The target is the autoproteolytic subunit of the error-prone translesion DNA polymerase V from Pseudomonas. Its site combines largely hydrophobic strands with loops and a short helical stretch that carry charged side chains.

Target sequence: MNSISVIGRIRVEPASGLLPVFTSRLSCGFPSPAEDLIEEMSSLDDIAVANPPATYLVRSGGDSMIDAGIWPNDVIVVDRSKKAVNRSIVVAIHEGEFVCKRLVIAGDVVLLCPENTSYSPIVIADKESLIIWGVCTFNLHRLCPV

Starting antibody Fv: VH: QVQLVQSGAEVKKPGSSVKVSCKASGGNFRYFVISWVRQAPGQGLEWMGWIESFIDDTNYAQKFQGRVIITADESSNTAYMELNSLKSEDTAVYYCAKHLDPYIDDNAVHYYGVSAIWGQGTMVTVSS VL: DIVLTQTPLSLPVSLGDQASISCRSSQSLVDSDGDNALHWYLQKPGQSPKLLIYKASNRFSGVPDRFSGSGSGTDFTLKISRVEAEDLGVYFCSQTLELFVETFGAGTKLELK

Computed backbone of the complex, before any changes:
Amino acid sequence: MNSISVIGRIRVEPASGLLPVFTSRLSCGFPSPAEDLIEEMSSLDDIAVANPPATYLVRSGGDSMIDAGIWPNDVIVVDRSKKAVNRSIVVAIHEGEFVCKRLVIAGDVVLLCPENTSYSPIVIADKESLIIWGVCTFNLHRLCPV
Amino acid sequence: QVQLVQSGAEVKKPGSSVKVSCKASGGNFRYFVISWVRQAPGQGLEWMGWIESFIDDTNYAQKFQGRVIITADESSNTAYMELNSLKSEDTAVYYCAKHLDPYIDDNAVHYYGVSAIWGQGTMVTVSS
Amino acid sequence: DIVLTQTPLSLPVSLGDQASISCRSSQSLVDSDGDNALHWYLQKPGQSPKLLIYKASNRFSGVPDRFSGSGSGTDFTLKISRVEAEDLGVYFCSQTLELFVETFGAGTKLELK
Repeated sequence: MNSISVIGRIRVEPASGLLPVFTSRLSCGFPSPAEDLIEEMSSLDDIAVANPPATYLVRSGGDSMIDAGIWPNDVIVVDRSKKAVNRSIVVAIHEGEFVCKRLVIAGDVVLLCPENTSYSPIVIADKESLIIWGVCTFNLHRLCPV
Repeated sequence: QVQLVQSGAEVKKPGSSVKVSCKASGGNFRYFVISWVRQAPGQGLEWMGWIESFIDDTNYAQKFQGRVIITADESSNTAYMELNSLKSEDTAVYYCAKHLDPYIDDNAVHYYGVSAIWGQGTMVTVSS
Repeated sequence: DIVLTQTPLSLPVSLGDQASISCRSSQSLVDSDGDNALHWYLQKPGQSPKLLIYKASNRFSGVPDRFSGSGSGTDFTLKISRVEAEDLGVYFCSQTLELFVETFGAGTKLELK
């Protein structure tokens, strides 16, 4: 059983702190600094947050989605205004708990599928009991040791 | 079916506070998102704020920030709206409303953000 | 802030007439999924608002098919093909681009001539 915990809501006000995005064609040797240094400035929110008023951050508590690249303690960007379609990764409420699964919609059949062969799909017998809390859009995985 | 039943009408003096209750029946209150909306006599609707008790999150309209407190009590399935420092301009009918649940069709899960189930309203009169 | 402007403010009709109510937004109401986050309510005298149309054109459960919504972006219309006595009251448009945050138009009173 994987648990998800809500960290918080993205601020509605614009994030500060723009970061350079280097998109130019760098080759061996260094070009003149005056000509080709920085192509674009962007914030992390500009990259990962399409709908700030509807966006939340959650923390993954388990490993059922590891084959989709979602590891324990990852931070997941969840958009609660976005449509969940077939194969969307979603945060759902199942048996009173948040779960993160792949949504599978095939006609009358709805499944919440793990991305880990050690876990079994959850079959949704009654569509009207399924609560999709939001759609996962980005995953922030810490690469530097804790 | 989900129903919302609000507390009765209140008459208040300027400078005082009012706390309106909104009791839900049916459905699972823990997962509801409840907004409060008011309507001054002969005027339109004005959104005040929302609460989602499951994640302990609230959002208030800028106009009411600092004067309104929206809370929920899961044990009694009741949401509350408290408005402080009342003025005569706060005379209005106050509604609670539950936002629409998502639904699934053959292709997608649709999320609306729209208020679908409304309480009967609570008249609050502020007079000196 | 998003401003919704409804026209007309009052619409006198005879029973059986067609009725058309306009709502215009100060900015586009198209969300990131391409849906229009515009909705329509009816409020009868002494009653709470009742949802009629969500996302511009979808009838809410139990709403008669004589009600239809159309429009996109900034301009939206609610139509009633044959007005009945139970349709009289004040019609509001609303928008929800920000999740659960709803703003309302000033209303259009549908009343008998």

All structures and binding effects here come from computation, not experiment. Binder residues are marked HC (heavy chain) or LC (light chain) and numbered sequentially along each chain; unmarked residues are the target's. Each candidate is built on and compared with the parent, the best design so far.

HC Asn59His/Asn107Gln leaves predicted binding about the same. HC Asn59 in CDR-H2 rests against target Arg9, which the histidine only grazes. In CDR-H3, glutamine keeps an amide at HC 107 and, like asparagine, merely brushes Val85, Asn86 and Ile105. The starting design remains the parent.

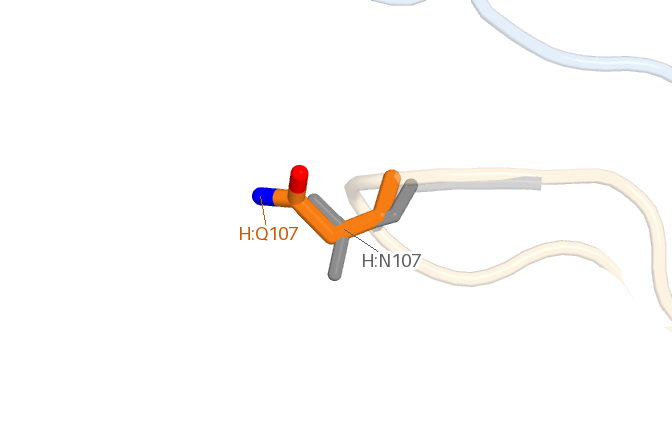
HC Asn107Gln, old side chain gray and new orange; target residues, blue in close-ups, are too distant to appear here. In every panel, a dashed line is a polar contact in that particular model; the discussion ignores those that don't recur across predictions.

HC Phe54Leu/LC Asp33Tyr is predicted to diminish binding. The leucine keeps the contacts with Ile93 and Phe98. The tyrosine adds Ser81 and moves a hydrogen bond from the backbone of Lys83 to that of Lys82, while LC Asp35 loses its salt bridge to Lys83. Removing an acid beside two lysines may be the cost, though neither mutation is isolated.

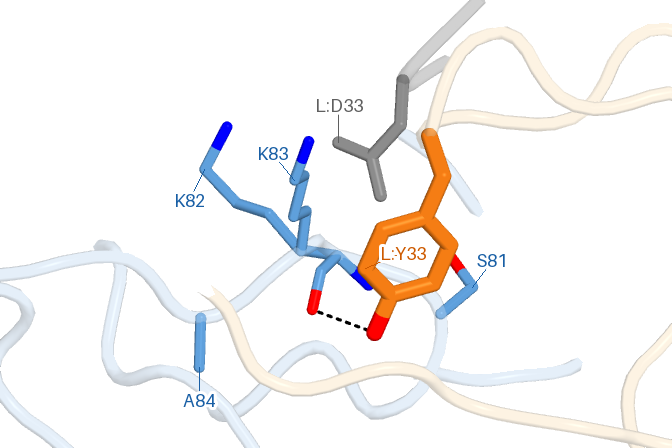
LC Asp33Tyr beside target Ser81, Lys82, Lys83 and Ala84.

With HC Tyr31Phe/LC Leu99Val, the model sees little change in binding. The CDR-H1 ring, now without its hydroxyl, stays on Ile93 and trades Ile131 for Gly96. The shorter valine holds Ala54 but exchanges Arg80 for Ser81. LC Phe100 takes up contact with Arg80, which may compensate.

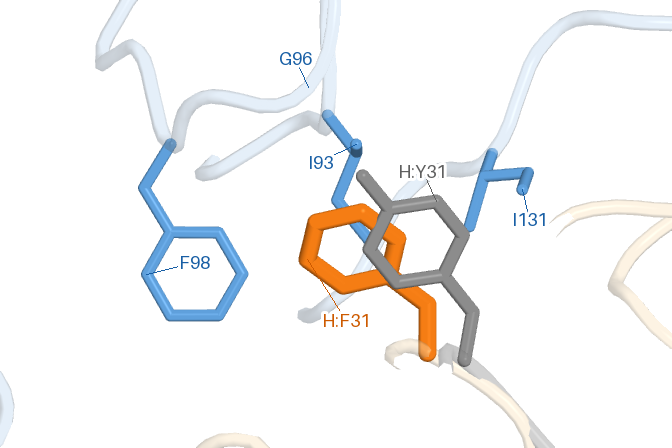
HC Tyr31Phe among target Ile93, Gly96, Phe98 and Ile131.

HC Phe32Gly/Ala108Val is about as likely to bind as the parent, by the model. HC 32 has no lasting target contact with or without its ring. The larger valine at HC 108 turns glancing contacts into packing against Lys83 and Val85, yet the pair gains nothing overall.

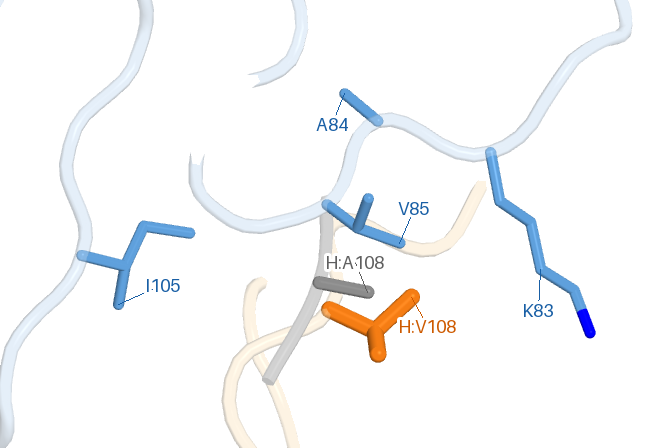
HC Ala108Val near target Lys83, Ala84, Val85 and Ile105.

For HC Asp57Leu/Ile104Phe, predicted binding holds steady. Leucine lies against Tyr56 but cannot make the aspartate's hydrogen bond to it or its salt bridge to Arg9. HC Thr58 also loses its backbone bond to Arg9, though a new salt bridge from LC Glu98 to that arginine may offset these losses. Phenylalanine at HC 104 meets Ile105, Val110 and Lys127, as isoleucine does.

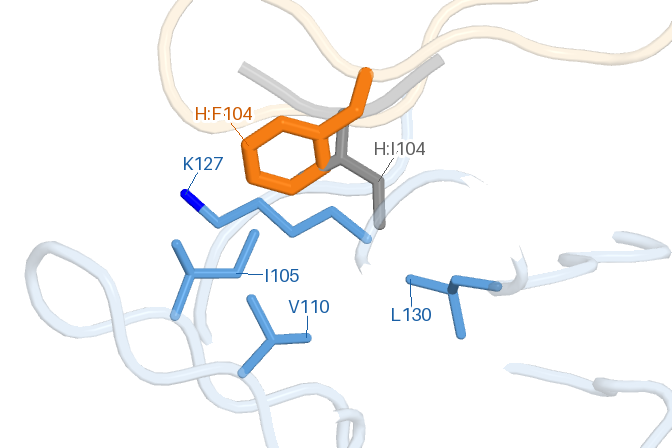
HC Ile104Phe with target Ile105, Val110, Lys127 and Leu130.

HC Asp101Leu/Tyr103Phe is predicted to boost binding and becomes the parent. Neither original CDR-H3 residue has a steady target contact. Now the leucine packs against Ile131, the phenylalanine skims Leu130, and HC Pro102 between them settles on Ile132. HC Tyr31 leaves Ile131 and hydrogen-bonds to the backbone of Gly96. Replacing a charge with hydrocarbon plausibly suits this nonpolar strand, but the credit belongs to the pair.

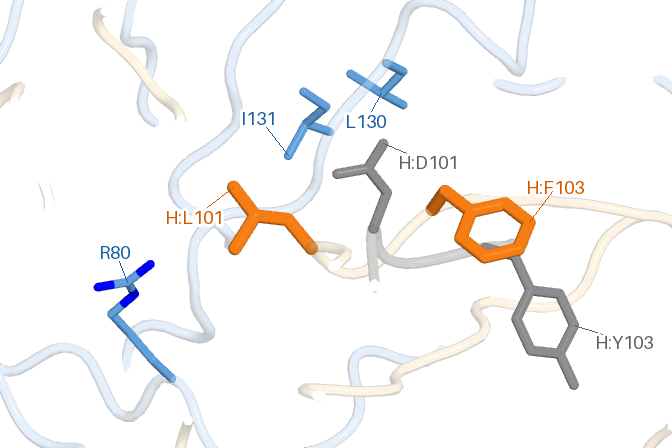
HC Asp101Leu/Tyr103Phe with target Arg80, Leu130 and Ile131.

HC Val33Ile/Phe54Ile makes no clear difference to modelled binding. An extra carbon leaves HC 33 still at the fringe of Arg80. Isoleucine at HC 54 gives up Val6 but retains Phe98, suggesting that this hydrophobic contact does not strictly need an aromatic ring.

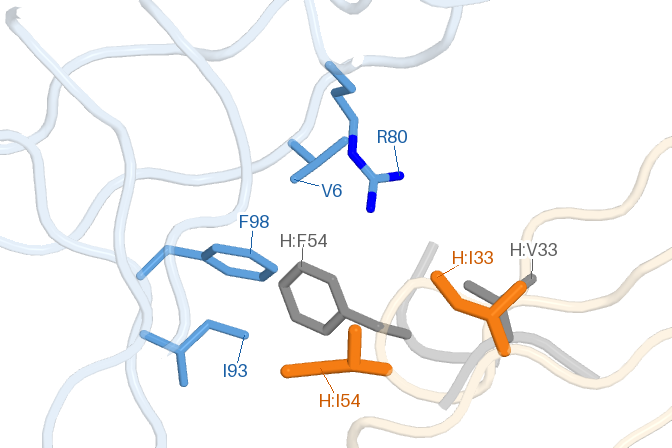
HC Val33Ile/Phe54Ile near target Val6, Arg80, Ile93 and Phe98.

The candidate HC Tyr31Asp/Val109Ile comes out level with the parent in predicted binding. Aspartate loses the ring's packing against Ile93 and Gly96, along with the hydrogen bond, and HC 109 lets go of Ala84 and Ile132. HC Phe54 gains contact with Ile93, Gly96 and Glu97, perhaps covering the vacated surface.

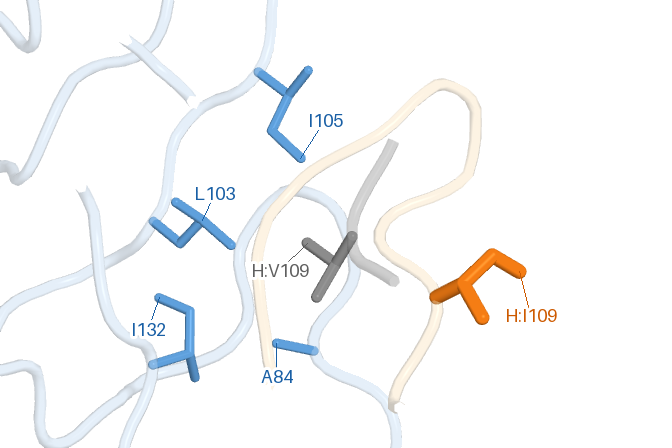
HC Val109Ile with target Ala84, Leu103, Ile105 and Ile132.

HC His99Ile/Leu100Gln is more likely to bind, by the model, and both mutations carry forward. Neither position holds a steady contact with the target before or after, so contacts do not explain the gain. Both lie at the start of CDR-H3, where they might influence the loop's shape.

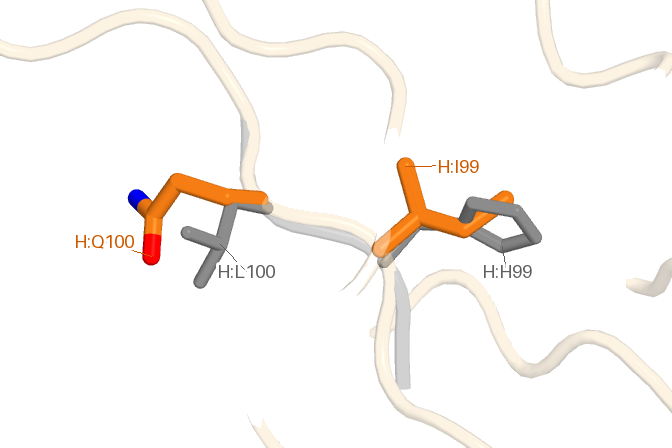
HC His99Ile/Leu100Gln, with no target residue near enough to draw.

With HC Tyr31Leu/Glu52Asp, predicted binding diminishes. Leucine touches Ile93 and Ile131 but has no hydroxyl to offer Gly96. Aspartate preserves the salt bridge to Arg80 yet loses the hydrogen bond to Trp133, and HC Phe54 also parts from that tryptophan. Glutamate's extra methylene may be what lets one acid reach both partners, though either mutation could be responsible.

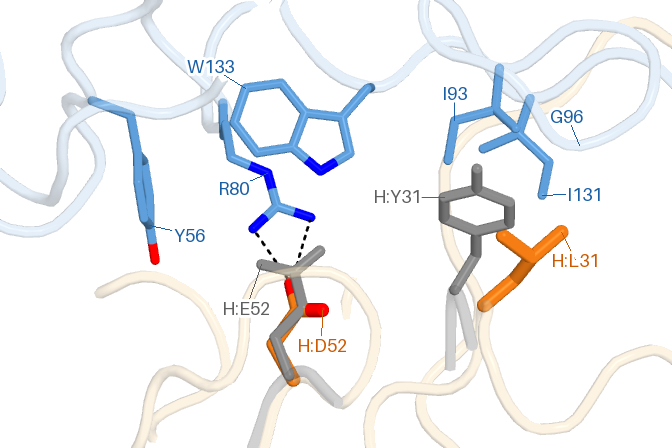
HC Tyr31Leu/Glu52Asp amid target Tyr56, Arg80, Ile93, Gly96, Ile131 and Trp133.

HC Ile55Thr/Tyr111Ser boosts predicted binding, giving a new parent. Threonine in CDR-H2 keeps Val6 and releases Tyr56, while serine in CDR-H3 drops a faint contact with Arg80. No new contact accounts for the result. Smaller, polar side chains may simply be easier to accommodate at these positions.

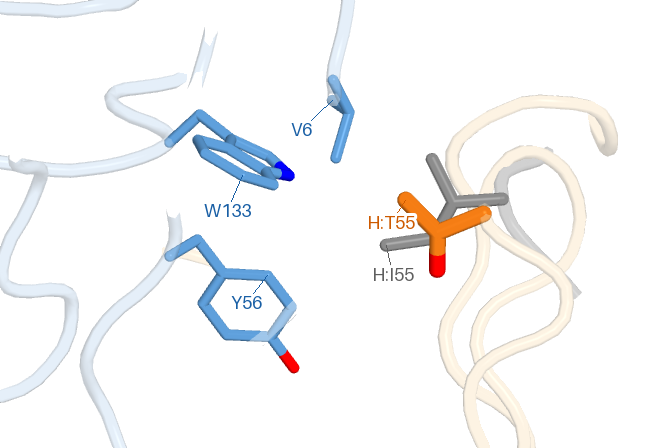
HC Ile55Thr beside target Val6, Tyr56 and Trp133.

HC Phe103Arg/Val109Ile has little effect on computed binding. Where phenylalanine only brushes Leu130 and Ile131, arginine packs against Ile131 and engages Glu128 through a salt bridge and a hydrogen bond to its backbone. The isoleucine keeps Ala84 and adds Leu103 and Ile132. The cost of desolvating and ordering a flexible arginine may cancel these gains.

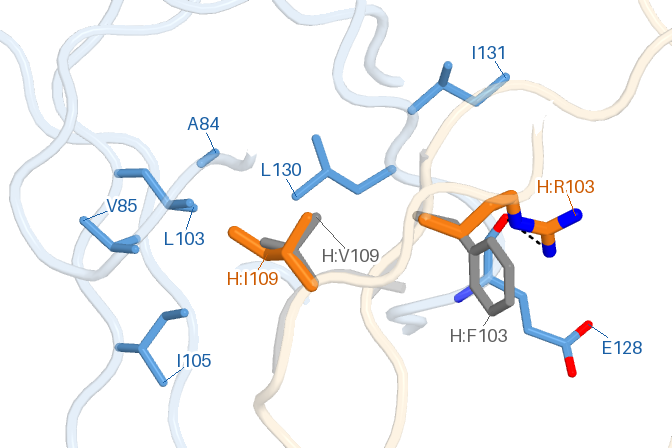
HC Phe103Arg/Val109Ile with target Ala84, Leu103, Glu128, Leu130 and Ile131.

By the model, HC Phe103Gly/LC Asp35Asn is roughly as likely to bind as the parent. Glycine stays loosely near Leu130, so the ring it replaces probably contributes little. LC Asp35 has no steady target contact in this parent, and neutralizing it breaks no salt bridge across the interface.

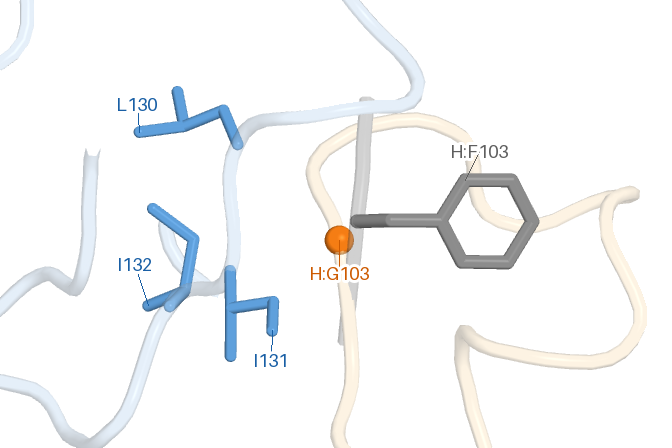
HC Phe103Gly alongside target Leu130, Ile131 and Ile132.

HC Asp57Ser/Phe103Trp is less likely to bind, by the model. Serine preserves the hydrogen bond and packing with Tyr56 but loses Arg9, salt bridge included, while tryptophan only grazes Leu130. Unlike in the earlier candidate with leucine at HC 57, no other acid picks up Arg9. That may explain the different outcome, although the tryptophan's bulk could also contribute.

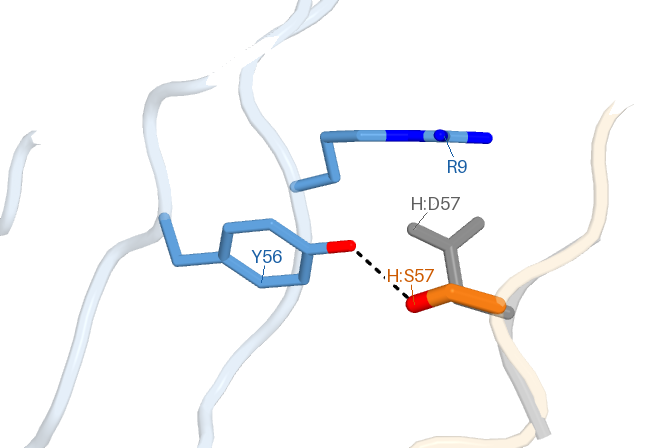
HC Asp57Ser with target Arg9 and Tyr56.

LC Leu99Glu/Phe100Trp is predicted to diminish binding sharply. The CDR-L3 leucine sits against Ala54 and Arg80, whereas glutamate contacts only Ser81 and forms no salt bridge with the arginine. Tryptophan maintains the phenylalanine's contact with Arg80. Since valine at LC 99 retains Ala54 and is tolerated, a charge in this nonpolar contact is a plausible cause, with crowding by the larger ring also possible.

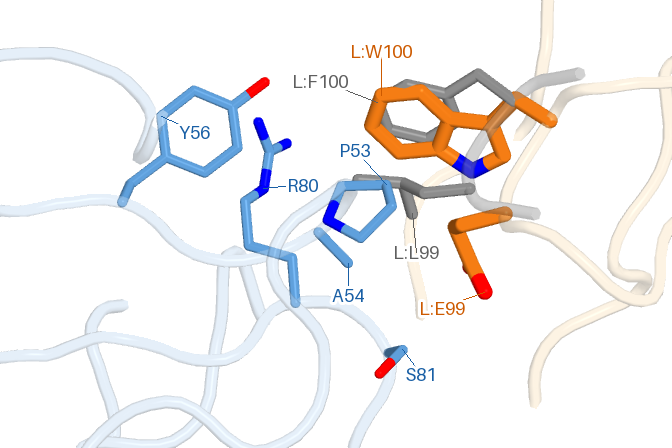
LC Leu99Glu/Phe100Trp near target Pro53, Ala54, Tyr56, Arg80 and Ser81.

HC Asn28Ser/Tyr31Arg makes binding less likely, by the model. Serine loses a marginal contact with Gly96. Arginine lies against Ile131, abandoning the tyrosine's hold on Ile93 and Gly96. CDR-H2 contacts shift too: HC Phe54 and HC Thr55 both leave Val6, and the former also leaves Trp133. Because aspartate at HC 31 is tolerated in an earlier pair, this wider rearrangement may matter more than losing the tyrosine itself.

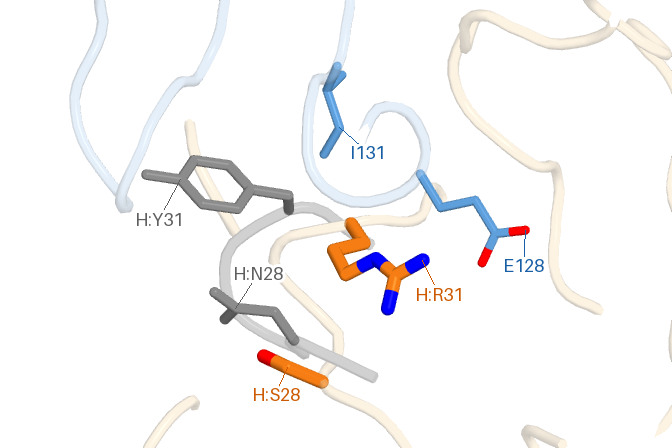
HC Asn28Ser/Tyr31Arg with target Glu128 and Ile131, the old binder overlaid on the new pose.

The best design overall carries HC Ile55Thr/His99Ile/Leu100Gln/Asp101Leu/Tyr103Phe/Tyr111Ser with an unchanged LC. By the model, it is far more likely to bind than the start, and its interface is predicted with confidence.

Final sequence: VH: QVQLVQSGAEVKKPGSSVKVSCKASGGNFRYFVISWVRQAPGQGLEWMGWIESFTDDTNYAQKFQGRVIITADESSNTAYMELNSLKSEDTAVYYCAKIQLPFIDDNAVHSYGVSAIWGQGTMVTVSS VL: DIVLTQTPLSLPVSLGDQASISCRSSQSLVDSDGDNALHWYLQKPGQSPKLLIYKASNRFSGVPDRFSGSGSGTDFTLKISRVEAEDLGVYFCSQTLELFVETFGAGTKLELK

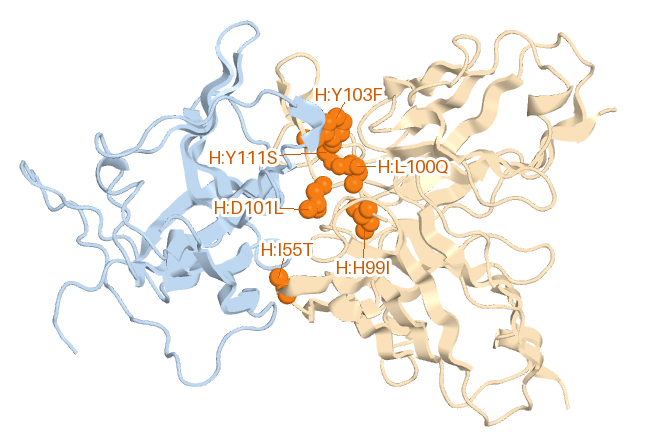
The whole final complex, target pale blue and binder pale orange, with side chains that differ from the start as orange spheres.

The predictions favor acidic partners for the target's two arginines at this site: HC Glu52 reaching both Arg80 and Trp133, and HC Asp57 joining Arg9 and Tyr56, with HC Trp50 and the HC Thr58 backbone also holding Arg9. Around these they favor hydrophobic side chains, at HC 54 against Phe98, HC 101 against Ile131, HC 104 against Val110 and LC 99 against Ala54. Tyrosine suits HC 31 without being indispensable, and aspartate suits LC 33 beside Lys83. Small polar residues are favored together at HC 55 and HC 111, as is the noncontacting pair HC Ile99 and HC Gln100, while HC 103 accepts residues as different as glycine and arginine.

Because mutations come in pairs, individual blame is uncertain. The predictions weigh most heavily against a charge at LC 99 combined with more bulk at LC 100. They also discourage shortening the acid at HC 52, leaving Arg9 without a salt bridge, and placing tyrosine at LC 33 or arginine at HC 31. Added contacts alone do not reliably boost predicted binding to this target.